# Designing a minibinder against a bacterial PTS component

The target is the maltose- and glucose-specific IIC component of a bacterial phosphotransferase system (PTS). The binder is an 80-residue helical protein.

Target sequence: MIKKFNFKTPGREDEKTDEVVVDEVAVDSQKSRPHTIIDAFGGKGNIVDLDNCATRLRVTVKDPELVKKNAFPATGSKGVIMNGTGVQVVYGPQVSVIKNEIEEILEQ

Starting design: SREYLRRLATGFDENDEEEVTIRIYQIVDFAVENRMSERELRRILRRNAKAFFVGRTIRLFRAVLAFMASPAGRRAAAAQ

Predicted complex (target, then binder):
Amino acid sequence: MIKKFNFKTPGREDEKTDEVVVDEVAVDSQKSRPHTIIDAFGGKGNIVDLDNCATRLRVTVKDPELVKKNAFPATGSKGVIMNGTGVQVVYGPQVSVIKNEIEEILEQ
Amino acid sequence: SREYLRRLATGFDENDEEEVTIRIYQIVDFAVENRMSERELRRILRRNAKAFFVGRTIRLFRAVLAFMASPAGRRAAAAQ
Repeated sequence: MIKKFNFKTPGREDEKTDEVVVDEVAVDSQKSRPHTIIDAFGGKGNIVDLDNCATRLRVTVKDPELVKKNAFPATGSKGVIMNGTGVQVVYGPQVSVIKNEIEEILEQ
Repeated sequence: SREYLRRLATGFDENDEEEVTIRIYQIVDFAVENRMSERELRRILRRNAKAFFVGRTIRLFRAVLAFMASPAGRRAAAAQ
């Protein structure tokens, strides 16, 4: 098997700040995303219904006061709308993937 | 309906980035659900530009049209 010539990004090529900053480059932005989203809705038990539009999640919750509105941006959310027990979270065109990831967890 | 679309395009704070983003995607979702063409959206923009007199509505529709012409927007439309 031929090893790829891809080097682990040594970060030396740009003058960059060799001290710090670039660490965040390796941040796995997808790590725990569906668990973080479920927690943001107040947990599994707070989610009554989960669906999506072309670009938005549409979720019905039991208790809107358990929803952690400020937790959604870290998950890639572009905006959150709450109206009573209805919560809509804008993710853009990949929202169906996000919904499926959440559903897989909810089915456990 | 056109009335819903008009309300989305006029009842927002253009200085609130999150609200602007929400309105863009609400209009995209509406257009996808109703299978509206780019031509129809441009026509609505032209017809309403005089009634609104505010540049933010024009900028909002330009963002919607740019998204719908992008690969991401075409994938969103195809998924419906």

Binder helix 2 makes most of the starting interface, facing target Cys53 to Arg56, Lys78 to Ile81, Val90 and Gly92. Binder Phe67, on helix 4, meets target Pro93. Mutations are always in the binder, and each trial starts from the best design so far, the current lead. All structures and binding changes here are computed predictions, not measurements.

## Trial 1: Glu18Ile, Tyr25Ile, Gln26Leu

Binder Glu18 hydrogen-bonds to target Val80's backbone. Tyr25 lies against target Thr55, Lys78, Val90 and Gly92, and Gln26 against target Arg56. What these mutations do is reduce predicted binding. No reliable pose emerges, so the lost aromatic ring is only one possible cause.

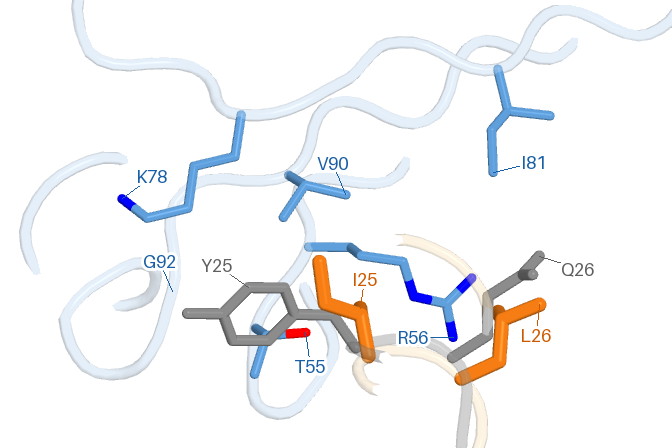
Tyr25Ile and Gln26Leu near target Thr55, Arg56 and Lys78, with old side chains gray, new ones orange and target residues blue. Each close-up shows one of several predicted models, with close polar atoms joined by dashes; the text counts only contacts that most of the models share.

## Trial 2: Ile22Met, Asp29Gly, Glu33His

Binder Ile22 touches target Gly79 and Ile81, while Glu33 has no steady partner. Asp29 hydrogen-bonds to target Thr55 and forms a salt bridge with target Arg56. Against the current lead, this variant likely loses on predicted binding. Its placement is uncertain, but glycine cannot replace the aspartate's charged group.

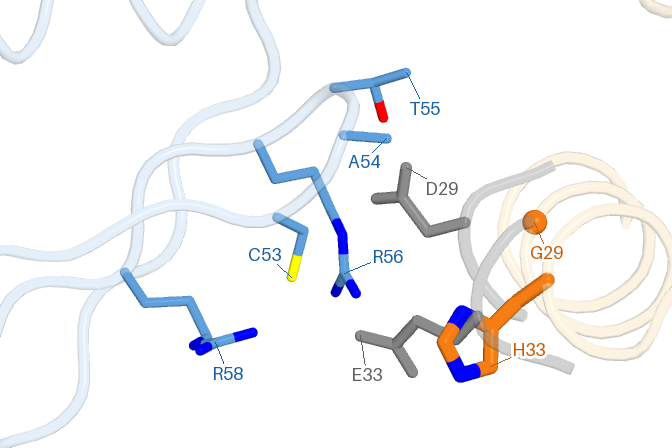
Asp29Gly and Glu33His, overlaid on the earlier pose, near target Thr55 and Arg56.

## Trial 3: Glu18Lys, Gln26Val, Gln80Arg

Glu18 meets target Gly79 and Val80, Gln26 meets target Arg56, and the terminal Gln80 touches target Ala54. Predicted binding goes down sharply. Without a dependable pose, the effect of added positive charge cannot be separated from that of lost contacts.

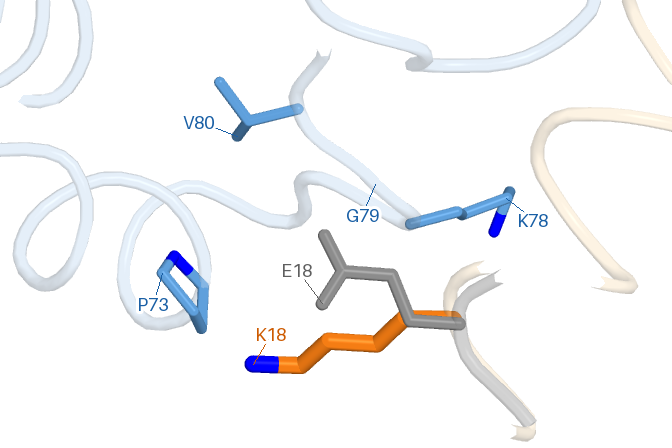
Glu18Lys, overlaid on the earlier pose, near target Lys78, Gly79 and Val80.

## Trial 4: Lys50Ser, Thr57Ala, Ala63Ser

Binder Lys50 sits in a loop, and Thr57 and Ala63 in helix 4. None steadily touches the target. The mutations are expected to improve binding greatly, and all are carried forward.

Ser63 only grazes target Pro93, but the pose shifts. Binder Leu60 and Val64 now meet that proline, and Phe67 reaches target Gln94. The binder gives up Glu18's hydrogen bond and the earlier packing of Gln26 and Gln80. Better nonpolar cover of the proline may explain the gain, though no single mutation can be credited.

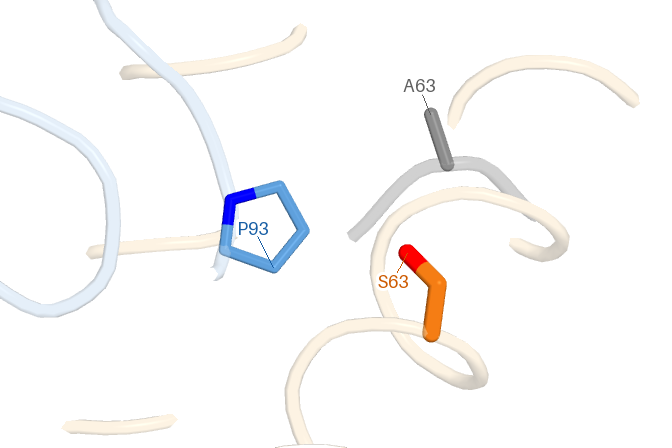
Ala63Ser beside target Pro93, with the old binder overlaid on the new pose.

## Trial 5: Tyr25Leu, Phe67Thr, Ala76Leu

Tyr25 retains its starting contacts, and Phe67 covers target Pro93 and Gln94. Ala76, in helix 5, touches target Ser96 and hydrogen-bonds through its backbone to target Asn100. The variant's modelled grip is far looser than before. No trustworthy pose results, though removing two aromatic rings plausibly costs packing.

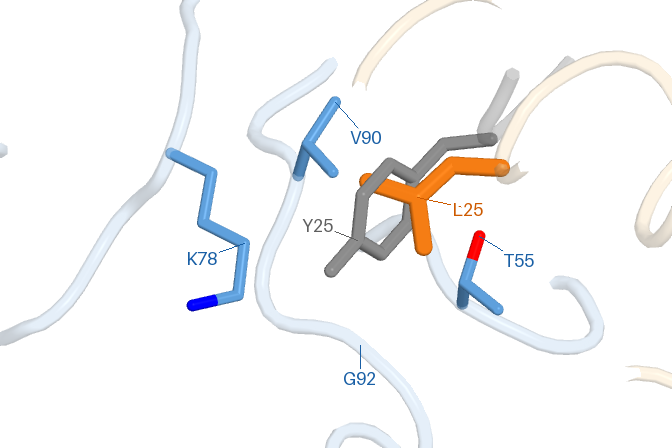
Tyr25Leu among target Thr55, Lys78, Val90 and Gly92.

## Trial 6: Asp29Trp, Ala76Ser, Gln80Asn

Asp29 bonds with target Ala54, Thr55 and Arg56, Ala76 meets target Ser96 and Asn100, and Gln80 now contacts target Asn52 and Lys99. What this set does, basically, is cut predicted binding severely. The binder cannot be placed reliably, and any of the three could contribute.

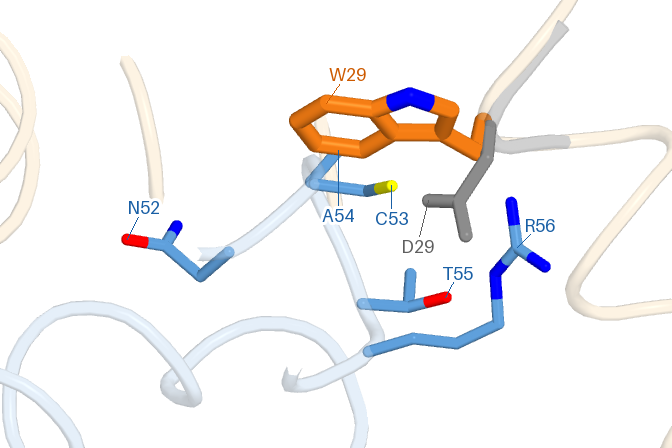
Asp29Trp, overlaid on the earlier pose, near target Asn52 through Arg56.

## Trial 7: Asp29Trp

Now only Asp29 changes, the partner of target Cys53 through Arg56. Against the current lead, Asp29Trp is predicted to lose heavily. The pose is again unresolved, but this mutation alone suffices for the loss. Probably a bulky, neutral ring cannot replace a small carboxylate that accepts hydrogen bonds and pairs with arginine.

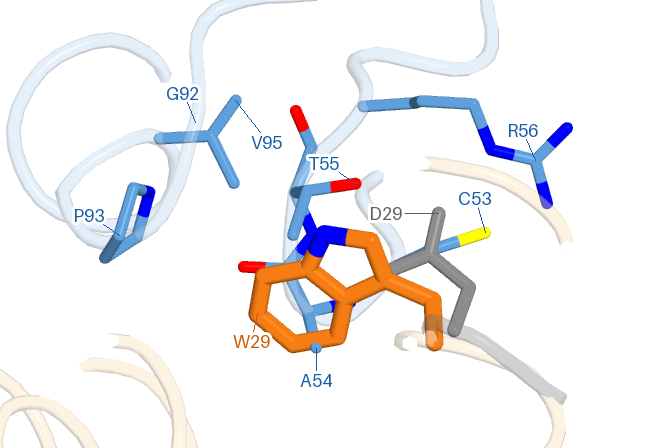
Asp29Trp, overlaid on the earlier pose, near target Thr55, Arg56 and Pro93.

## Trial 8: Phe30Tyr, Leu41Phe, Met68Gln

These residues, on binder helices 2, 3 and 4 respectively, have no steady target partners. Computed binding goes up, and the variant becomes the current lead. Gln68 just brushes target Ala54 and the others still lack steady contacts, so the interface does not explain the gain.

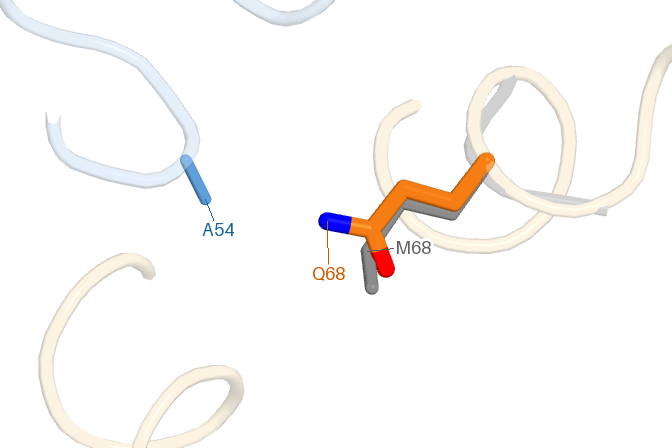
Met68Gln beside target Ala54.

## Trial 9: Gln26Trp, Phe67His, Gln80Glu

In the current lead, Gln26 again touches target Arg56, Phe67 covers target Pro93 and Gln94, and Gln80 hydrogen-bonds to target Asn52. The mutations are expected to weaken binding greatly.

Trp26 and His67 keep those partners, and His67 adds a hydrogen bond to target Pro93's backbone, while Glu80 makes only glancing contacts. The lost terminal bond or the more polar ring at 67 may outweigh that addition.

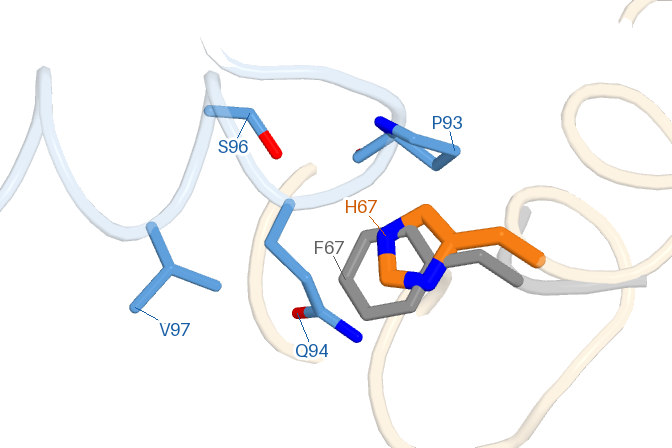
Phe67His near target Pro93 and Gln94.

## Trial 10: Asp29Phe, Ser63Trp, Gln80Asp

Asp29 holds target Cys53 through Arg56, Ser63 skims target Pro93, and Gln80 bonds to target Asn52. This variant's predicted grip is much looser. There is no credible pose, but another aromatic replacement of Asp29 is a likely contributor.

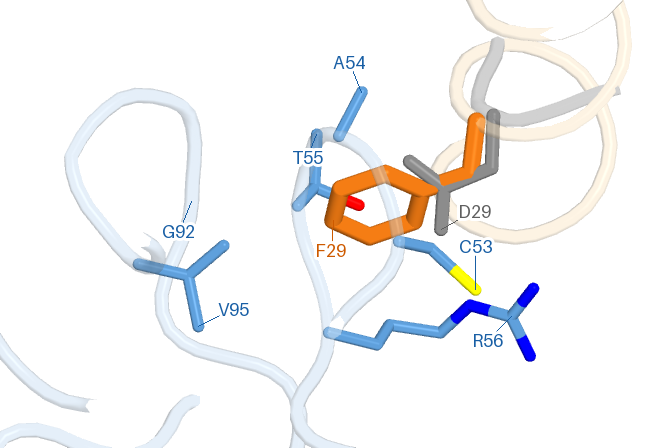
Asp29Phe, overlaid on the earlier pose, near target Cys53 through Arg56.

## Trial 11: Ile27Ser

Binder Ile27, on helix 2, makes no lasting target contact. What Ile27Ser does is boost predicted binding, so it joins the current lead. Serine makes no lasting contact either, but binder Glu18 regains its hydrogen bond to target Val80. The effect is presumably indirect, perhaps through how the helix sits.

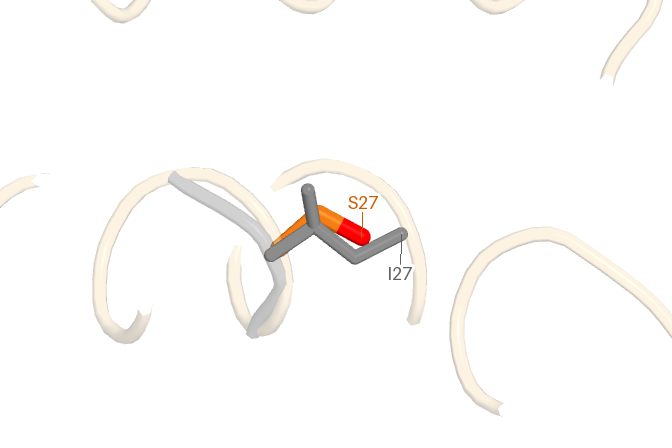
Ile27Ser, with no target residue close enough to draw.

## Trial 12: Ile22Asn, Leu60Phe, Phe67Trp

Ile22 rests on target Gly79 and Ile81, while Leu60 and Phe67 share target Pro93. Against the current lead, the variant likely loses by a wide margin in modelled binding.

The larger rings reach further, Phe60 to target Thr55 and Gly92 and Trp67 to target Val97. However, Asn22 loses target Gly79, binder Ala76 leaves target Ser96, and Gln80 loses a hydrogen bond to target Asn100. Extra bulk may unseat neighbouring contacts, or asparagine may suit its nonpolar patch poorly.

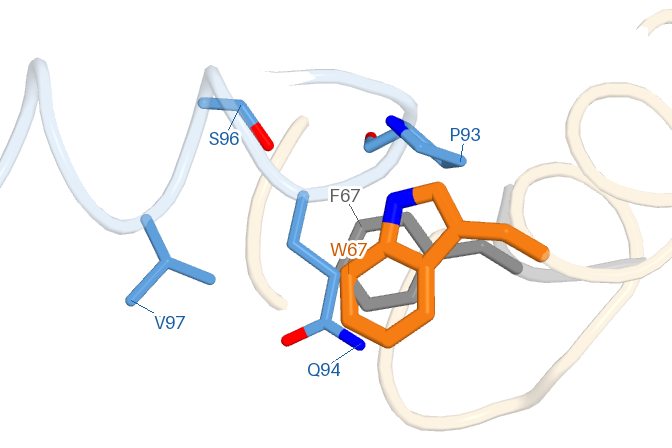
Phe67Trp near target Pro93, Gln94 and Val97.

## Trial 13: Ile22Val, Asp29His, Ala76Glu

Ile22 contacts target Gly79 and Ile81, Asp29 target Cys53 through Arg56, and Ala76 target Ser96 and Asn100. With these mutations, predicted binding falls steeply. The geometry is uncertain, but the result fits every other removal of the carboxylate at 29.

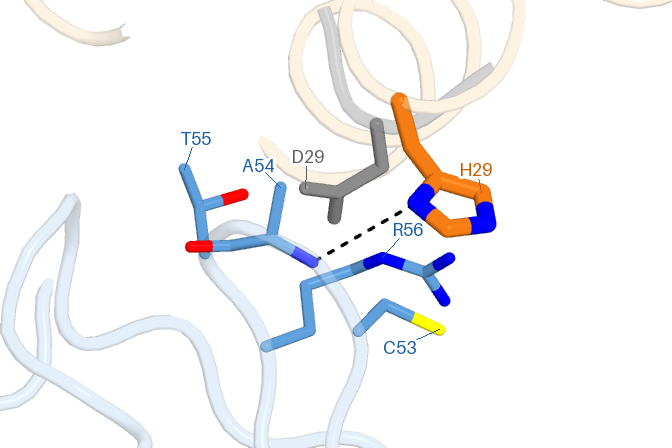
Asp29His beside target Cys53 through Arg56.

## Trial 14: Tyr25Trp, Leu60Tyr, Gln68Gly

Tyr25 lies against target Thr55, Lys78, Val90 and Gly92, Leu60 touches target Pro93, and Gln68 grazes target Ala54. The set is expected to weaken binding substantially.

Trp25 adds target Pro93 and binder Thr21 meets target Lys78, but Tyr60 and Gly68 make no steady contact. Lost leucine packing, an oversized ring or a helix loosened by glycine could each be responsible.

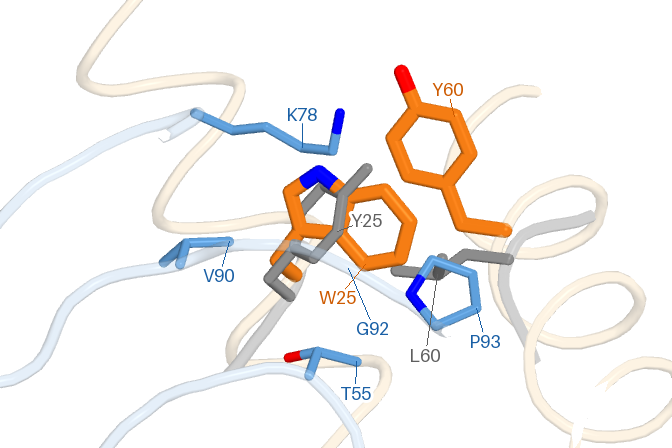
Tyr25Trp and Leu60Tyr near target Thr55, Lys78 and Pro93.

## Trial 15: Phe67Ile

Phe67 spans target Pro93 and Gln94. The Phe67Ile variant's computed grip is far looser than before. Isoleucine keeps only the proline contact, binder Ala76 loses both its partners, and Gln80 loses its bond to target Asn52. The flat phenyl ring seems to help seat the binder's C-terminal end as well as supplying its own packing.

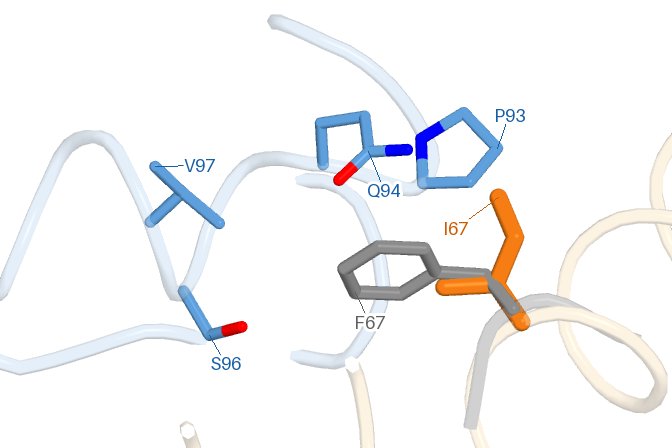
Phe67Ile near target Pro93, Gln94 and Ser96.

## Trial 16: Glu18Thr

Glu18 touches target Gly79 and hydrogen-bonds to target Val80's backbone. Glu18Thr basically leaves predicted binding as it was, and is not kept. Thr18 has no steady partner, Asp29 stops packing against target Ala54, and Gln80 loses its bond to target Asn100. These contacts appear dispensable.

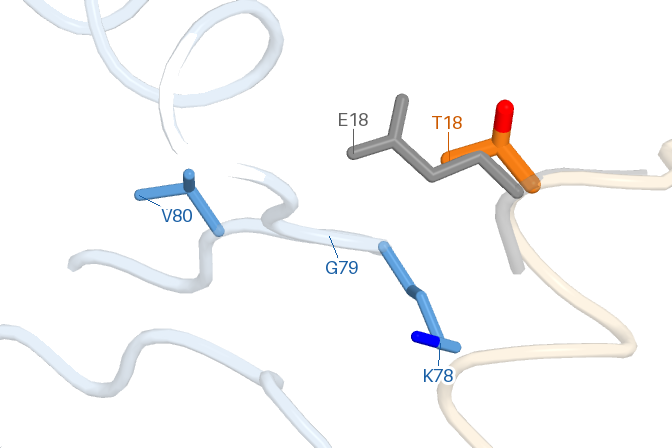
Glu18Thr near target Lys78, Gly79 and Val80.

## Trial 17: Glu18Leu

The same glutamate, against target Gly79 and Val80, now becomes nonpolar. Glu18Leu likely ties with the current lead on predicted binding, so the lead stands. Leu18 brushes target Lys78 and Gly79, and binder Ile22 loses the latter. This second tie suggests that Glu18's regained hydrogen bond does not explain the gain from Ile27Ser.

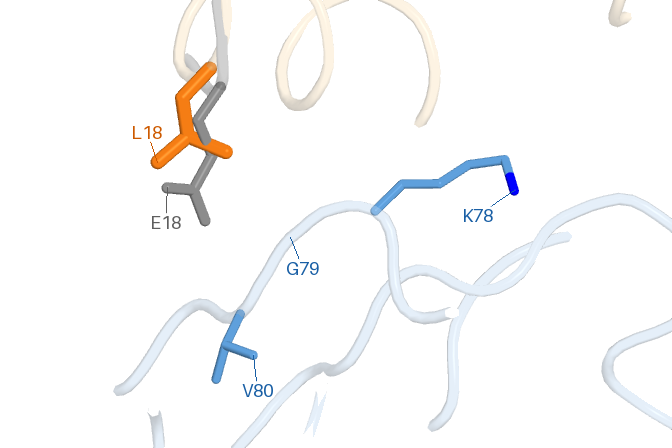
Glu18Leu near target Lys78, Gly79 and Val80.

## Trial 18: Phe41Leu

Binder Phe41, without steady target contact, returns to its original leucine. Predicted binding stays about level, and the lead keeps phenylalanine. Leu41 also lacks a partner, and Gln80's bond to target Asn100 disappears. The gain in trial 8 may therefore owe more to Phe30Tyr or Met68Gln, though neither is tested alone.

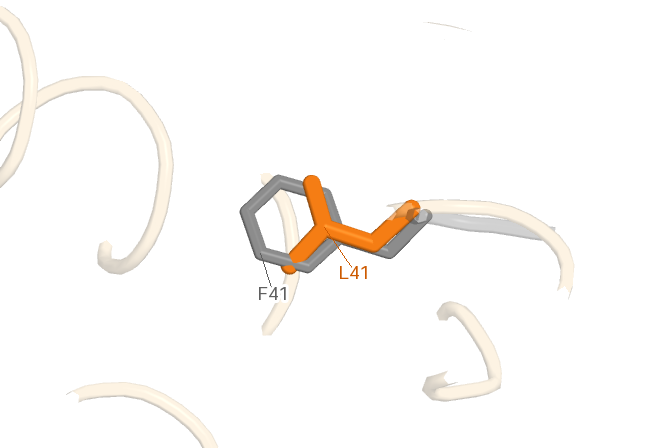
Phe41Leu, with no target residue close enough to draw.

## The final design and what the target wants

The best design comes from trial 11 and is predicted to bind far better than the start. It carries Ile27Ser, Phe30Tyr, Leu41Phe, Lys50Ser, Thr57Ala, Ala63Ser and Met68Gln.

Final sequence: SREYLRRLATGFDENDEEEVTIRIYQSVDYAVENRMSEREFRRILRRNASAFFVGRAIRLFRSVLAFQASPAGRRAAAAQ

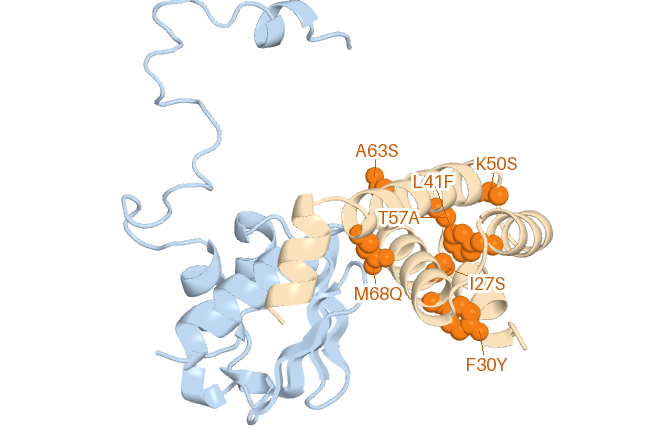
The final complex, with the target pale blue, the binder pale orange and side chains that differ from the start as orange spheres.

The predictions most clearly favor two binder residues: aspartate at 29, bonding with target Ala54, Thr55 and Arg56, and phenylalanine at 67, covering target Pro93 and Gln94. With less certainty, since the evidence comes from combined mutations and modelled contacts, they favor tyrosine at 25, aliphatic side chains at 22, 60 and 64, a small alanine at 76 and glutamine at 80. Position 18 tolerates threonine or leucine.

The predictions discourage replacing Asp29 or Phe67, and enlarging interface side chains merely to add contacts. They favor keeping these anchors and varying positions with little or no direct target contact, which is where every predicted gain here begins.